Engineer: The target is a STAS domain-containing protein from an unclassified Streptomyces, possibly just one domain of it. The site spans several helices and nearby loops, including the C-terminal tail.

Target: MSYDQPRIEVLLDQDEVRVVVLSGEFDIDNVEPVREVLTAAARDGVRRVVDVTRLVFADSSLLTTLLASRRDGPLVLAGPVPPQFAQLLRLSSAESVLEIAPTLDDARSFRPSPRRDP

Starting minibinder, 63 residues: PEWMRVYRDLRRMLEGVDVNNIKQIRGLKDLVKVIKQFYEDEPEAVEKFEGIIEELDELEAAN

Modelled complex:
Amino acid sequence: MSYDQPRIEVLLDQDEVRVVVLSGEFDIDNVEPVREVLTAAARDGVRRVVDVTRLVFADSSLLTTLLASRRDGPLVLAGPVPPQFAQLLRLSSAESVLEIAPTLDDARSFRPSPRRDP
Amino acid sequence: PEWMRVYRDLRRMLEGVDVNNIKQIRGLKDLVKVIKQFYEDEPEAVEKFEGIIEELDELEAAN
């Protein structure tokens, strides 16, 4: 029986921003719904913010999913980034290609600066 | 250049991989593939990232 069920919560659009909140533990077995939600938001033309503050654990499959979604448009992560995920981002150098704002409020108002696009 | 630091970090991840852990090998390969897409305009970087992918392919085939 699993006690750390992954959870994806999509907040109502505000100011053409859609916030996707990720909670719990993510791996290859449960990242597909994350990809689906992010693809749908891109199709709807809203600015996409992923709130990562409630992640307990994430492996490279979540990171790959977030990076791959950059093909569909800009994406901003809202911190503070939990320590386990922060270490993954640092070890992989993904911070070089992901926009990370310190808070959700910062992420909502974030104007994407040019980082590398896929 | 930025891509060289990215390459060194991914190289360290490859060197730390458990050669018997097929899920870890496949996961890292997928990650390097997506990171490479951000550097398609840097031929040297693409060459280096493809080298990592090739090593991961070899590890996967050995399982």
């Amino acid at each position: 029986m699993s006690y750390d069920q992954p959870r994806i919560e999509v907040l109502l659009d505000q100011d053409e921003v859609r916030v996707v909140v990720l909670s719990g533990e993510f791996d290859i077995d449960n990242v597909e719904p994350v990809r689906e939600v992010l693809t749908a938001a891109a199709r709807d033309g809203v600015r996409r913010v992923v709130d990562v503050t409630r992640l307990v654990f994430a492996d490279s499959s979540l990171l790959t999913t977030l990076l791959a979604s950059r093909r569909d448009g800009p994406l901003v992560l809202a911190g503070p980034v939990p320590p386990q995920f922060a270490q993954l981002l640092r070890l992989s150098s993904a911070e070089s290609v992901l926009e990370i704002a310190p808070t959700l409020d910062d992420a909502r108002s974030f104007r994407p600066s040019p980082r590398r696009d896929p | 250049p930025e891509w060289m630091r990215v390459y060194r970090d991914l190289r360290r991840m490859l060197e730390g991989v458990d050669v018997n852990n097929i899920k870890q090998i496949r996961g890292l390969k997928d990650l390097v593939k997506v990171i490479k897409q951000f550097y398609e305009d840097e031929p040297e970087a693409v060459e280096k990232f493809e080298g990592i992918i090739e090593e991961l392919d070899e590890l996967e085939a050995a399982n």

Analyst: Every structure and change in binding here is a model's prediction, with nothing measured. The binder's first helix lies against target S92 and S93. Its second runs along target L63, L67 and V97, and the following loop meets target R116.

Engineer: What does Q37S+Y39F do in the second helix?

Analyst: It comes out behind in the prediction. Binder Q37 only grazes the target to begin with. F39 keeps the tyrosine's contact with target V97 but loses R116, and binder F38 loses its backbone hydrogen bond to that arginine. Either mutation could be responsible.

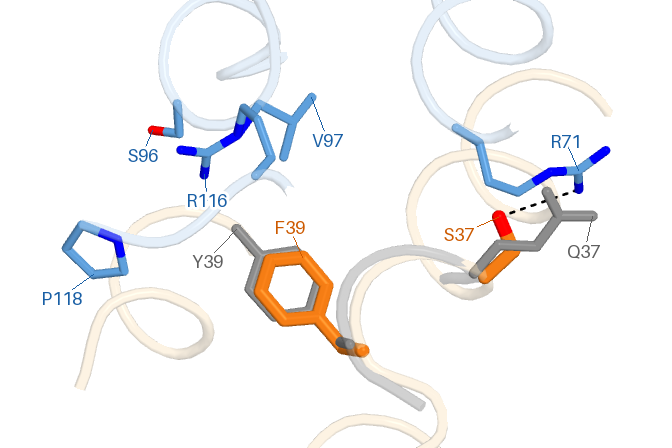
Y39F+Q37S near target R71, V97 and R116, with old side chains gray, new ones orange and target residues blue. The close-ups each come from a single predicted structure, whose polar contacts are dashed; the text counts only contacts that most of the models share.

Engineer: And V6P+K23R, one in each of the first two helices?

Analyst: Predicted affinity rises, making this the baseline. Proline rests on target S93 as valine does, while R23 forms a salt bridge to target D29 where lysine has no stable partner. That bridge plausibly outweighs binder E2 leaving target S96, though neither mutation is isolated.

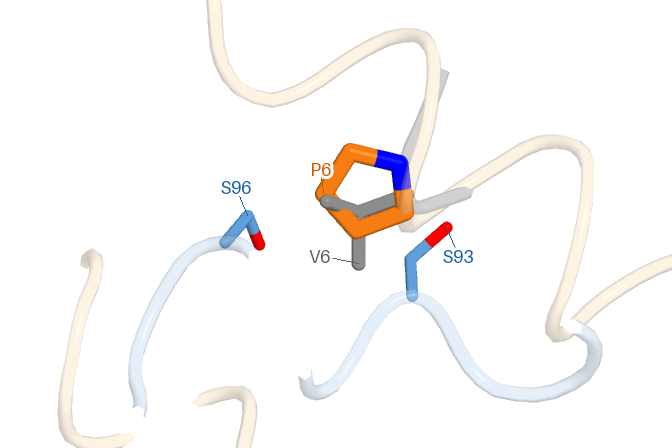
V6P beside target S93 and S96.

Engineer: What about L31A+E42K?

Analyst: It is predicted to bind far more weakly, and no reliable binding pose emerges. Alanine probably cannot replace leucine against target L63, and lysine puts a positive charge where glutamate pairs with target R116.

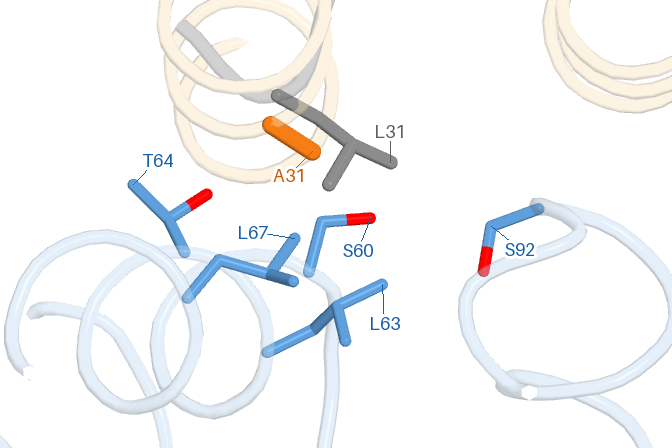
L31A near target L63, T64 and L67.

Engineer: How does R5S+E42Q fare?

Analyst: Predicted affinity falls sharply. In the first helix, S5 gains a hydrogen bond to target S93, but neutral Q42 gives up the salt bridge to target R116, and binder F38 slips off target D117 and P118. A looser hold on the tail is the likely cost.

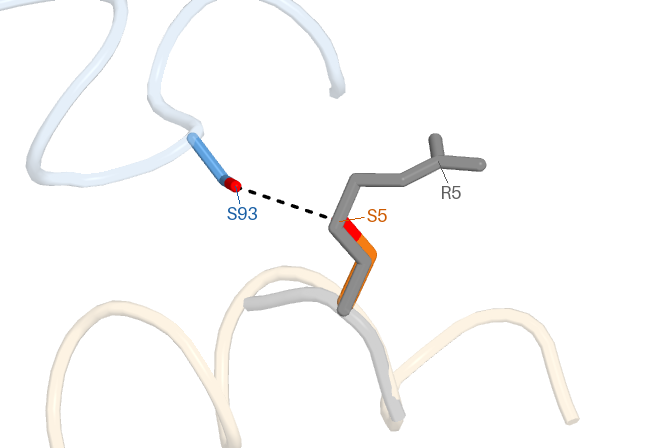
R5S beside target S93.

Engineer: And R5K?

Analyst: It is computed to be favorable and joins the baseline. Arginine only brushes target S93, whereas lysine hydrogen-bonds to it, perhaps because its compact tip fits better while keeping the charge.

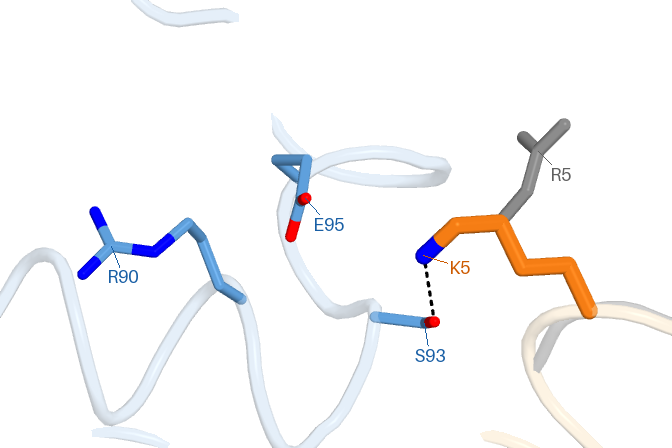
R5K near target R90, S93 and E95.

Engineer: What happens with I35L+Y39F?

Analyst: The pair comes out far behind in the prediction. Binder position 35, in the second helix, still meets target L67, but F39 hardly reaches target V97. Binder F38 trades target R116 for R71, and binder L10 leaves target S92, suggesting a shifted fit.

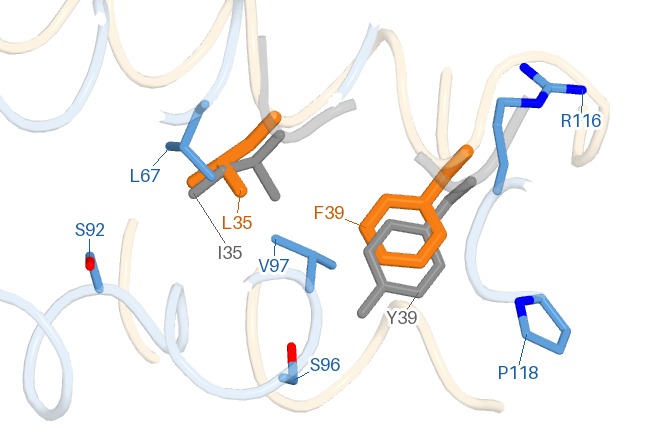
I35L+Y39F near target L67, V97 and R116.

Engineer: And E2A+Y39F?

Analyst: It is predicted to be strongly deleterious. In the baseline, binder E2, in the N-terminal loop, pairs with target R116. That salt bridge disappears, as do those from binder D41 and E42, while F39 only skims target V97. Stripping the arginine of its acidic partners probably contributes.

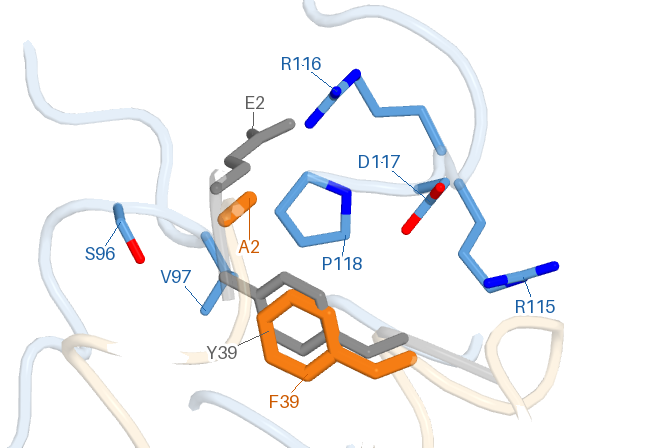
E2A+Y39F near target S96, V97 and R116.

Engineer: What does Y39F do alone?

Analyst: It is predicted to bind more weakly. The ring still lies against target V97 and R116, so the contacts don't explain the loss, but the missing hydroxyl appears to matter.

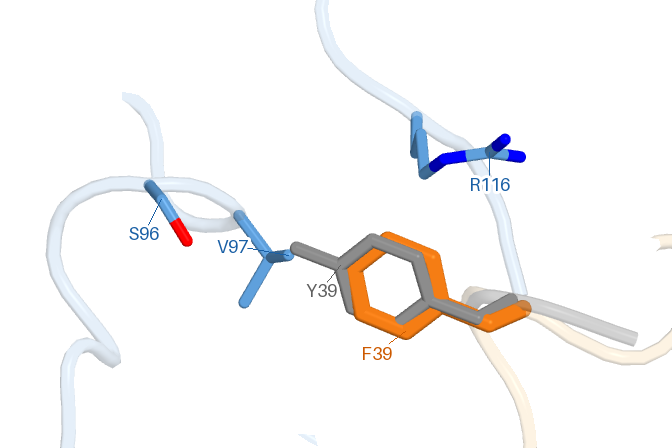
Y39F beside target S96, V97 and R116.

Engineer: How about its neighbor, with F38L?

Analyst: Predicted affinity drops steeply, and the binder cannot be placed with confidence. The phenylalanine touches target L67, R70, V97 and the tail from R116 to P118. Leucine is probably too small to span them.

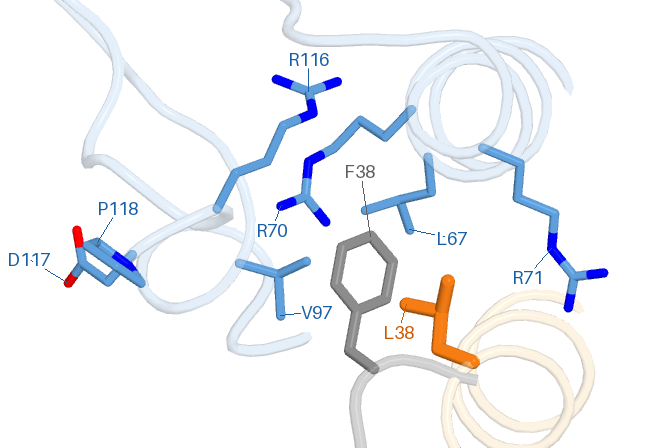
F38L among target L67, R70, V97 and P118.

Engineer: And E42K by itself?

Analyst: It is computed to be unfavorable. Lysine loses the loop's E42 salt bridge to target R116, and binder E2 and F38 also let go of that arginine. Together with the variant containing E42Q, this suggests the negative charge is useful here.

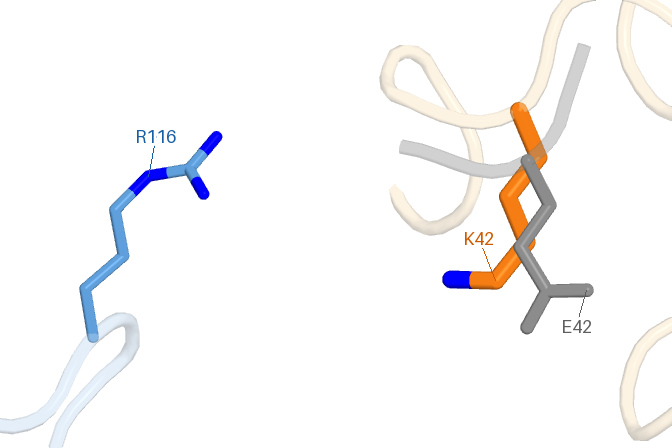
E42K beside target R116.

Engineer: What does L31F do?

Analyst: It comes out far behind in the prediction, without a dependable pose. Leucine fits against target L63, where a rigid ring may be too bulky. The alanine variant hints that smaller is no help either, although it also carries E42K.

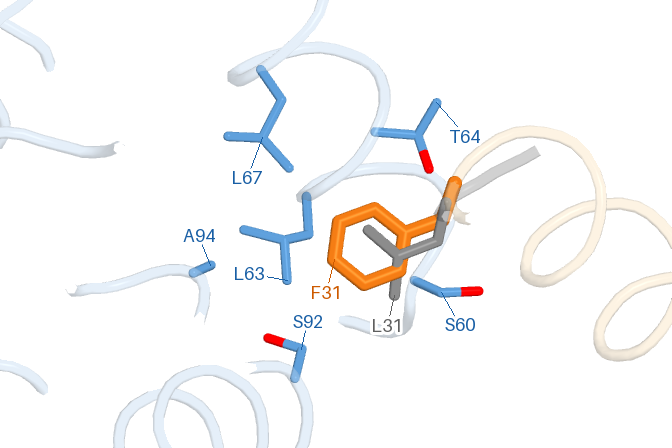
L31F near target S60, L63 and L67.

Engineer: And D9Y+I35A?

Analyst: Predicted binding is much weaker, and the binder's placement is uncertain. Tyrosine may crowd the spot where aspartate hydrogen-bonds to target S93, or alanine may leave a gap where isoleucine covers target L67.

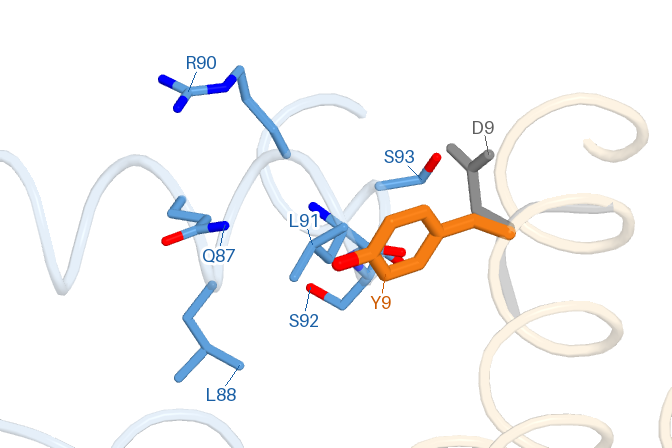
D9Y overlaid on the baseline pose, near target L91, S92 and S93.

Engineer: How does I35L fare alone?

Analyst: It is predicted to be deleterious. Leucine still touches target L67, but binder Q37 and F38 pick up target R71, F38 stops resting on target R116 and D117, and binder L10 leaves target S92. Isoleucine's branching may seat the helix better.

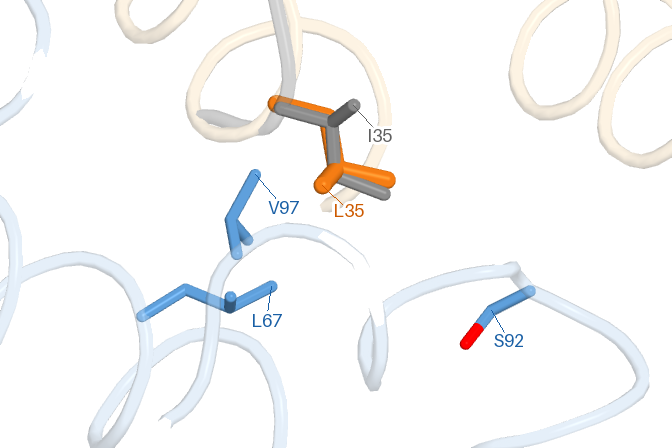
I35L near target L67, S92 and V97.

Engineer: What about R11L+Y39F?

Analyst: Predicted affinity falls. Binder position 11, in the first helix, has no lasting target contact either way, and F39 keeps target V97 and R116. The result resembles Y39F alone.

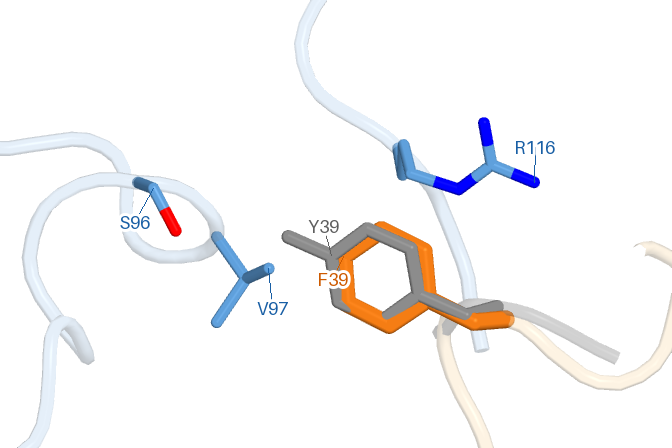
Y39F with target S96, V97 and R116.

Engineer: And P6A+L10K in the first helix?

Analyst: It is computed to be highly unfavorable, with no trustworthy pose. In the baseline, proline sits against target S93 and leucine against target S92. Burying a lysine's charge could be costly, but its effect can't be separated from the alanine's.

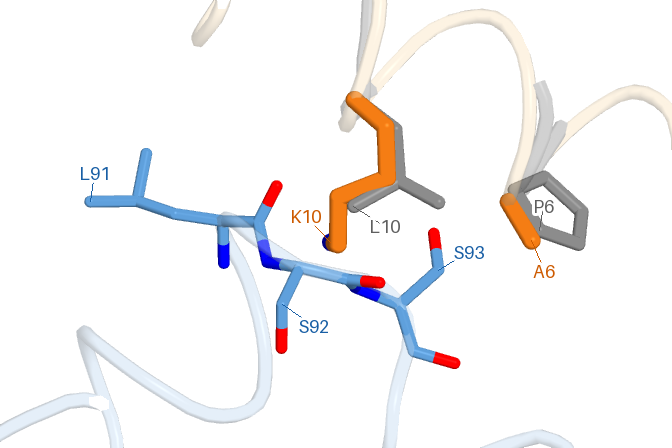
P6A+L10K overlaid on the baseline pose, near target L91, S92 and S93.

Engineer: What does V34M do in the second helix?

Analyst: It is predicted to bind more weakly. Methionine keeps target L67 and A68 but loses T64, and binder I35 comes off target L67. The longer chain may disrupt a close fit between helices.

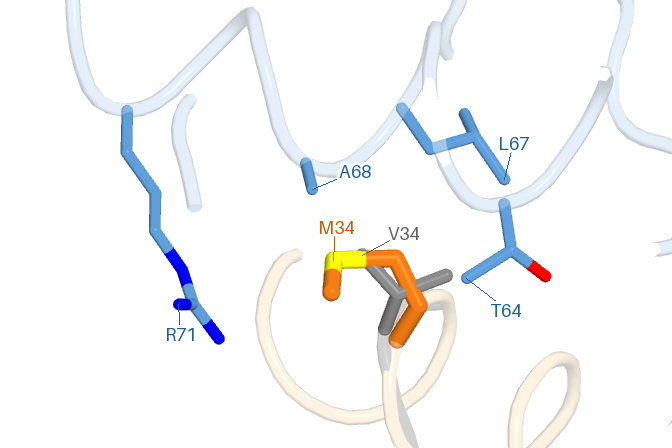
V34M near target T64, L67 and A68.

Engineer: How about D9S+Q37G?

Analyst: It is predicted to be neutral, so the baseline stands. Serine keeps the hydrogen bond to target S93 and adds contact with S92, while binder P6 and L10 lose their contacts and K5 its hydrogen bond. Binder position 37 stays peripheral. Gains and losses may cancel.

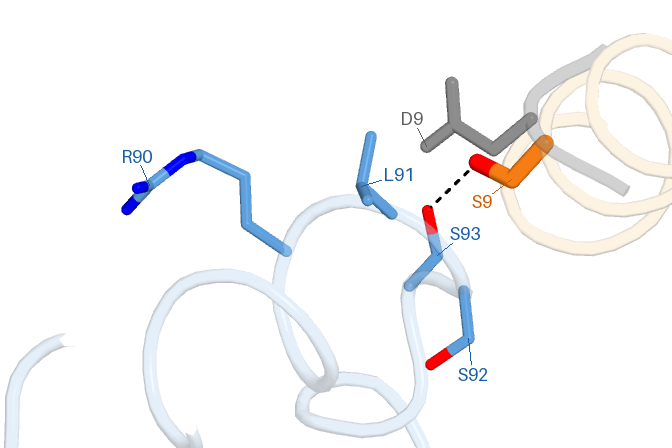
D9S beside target S92 and S93.

Engineer: And F38M?

Analyst: Predicted affinity falls a long way, and no convincing pose remains. Methionine is hydrophobic, but like leucine it lacks the broad ring that seems to link target L67 and V97 with the tail.

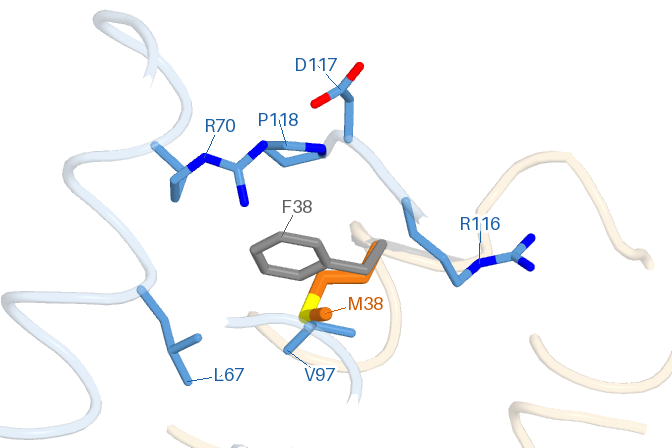
F38M overlaid on the baseline pose, among target L67, V97 and R116.

Engineer: What about D9S+G16N?

Analyst: It comes out ahead in the prediction and becomes the baseline. S9 again engages target S92 and S93 as binder P6 and L10 disengage. Binder K5 again rests on target S93 without its hydrogen bond, but now also forms a salt bridge to target E95, which may explain the gain. Neither glycine nor asparagine at binder position 16 holds a target contact, so any effect there is probably indirect, through the first helix.

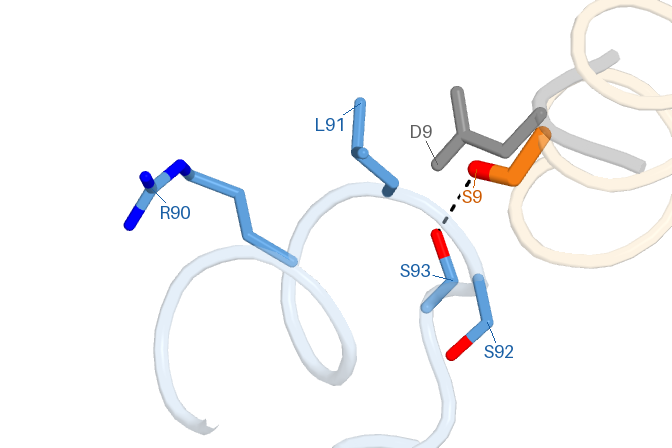
D9S near target R90, S92 and S93.

Engineer: Which design is best overall?

Analyst: The one carrying R5K+V6P+D9S+G16N+K23R. It has a confidently modelled interface and is predicted to bind far more tightly than the start.

Its sequence: PEWMKPYRSLRRMLENVDVNNIRQIRGLKDLVKVIKQFYEDEPEAVEKFEGIIEELDELEAAN

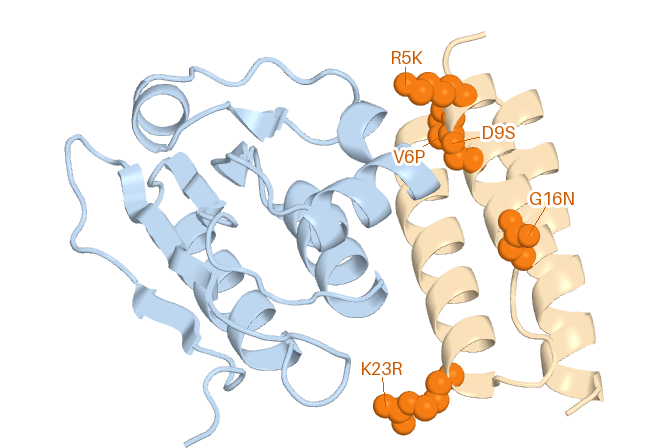
The whole final complex, with the target pale blue, the binder pale orange and side chains that differ from the start as orange spheres.

Engineer: So what does this target want from a binder?

Analyst: The predictions favor a closely fitted hydrophobic face on the binder's second helix: L31 against target L63, and the beta-branched V34 and I35 around target L67. They favor an aromatic F38 reaching the tail, tyrosine at 39 against target V97 and R116, and acidic binder residues around that arginine, with clearer evidence for E42 than for E2 or D41.

Around this core, they favor lysine at binder position 5 near target S93 and E95. Arginine at 23 facing target D29 and a small hydrogen-bonding residue at 9 beside target S92 and S93 also look useful, though both rest on paired mutations.

They disfavor resizing or reshaping the core side chains, removing the hydroxyl of binder Y39, and reversing the charge of E42. Less certainly, they also argue against bulk at binder position 9 and a positive charge at 10.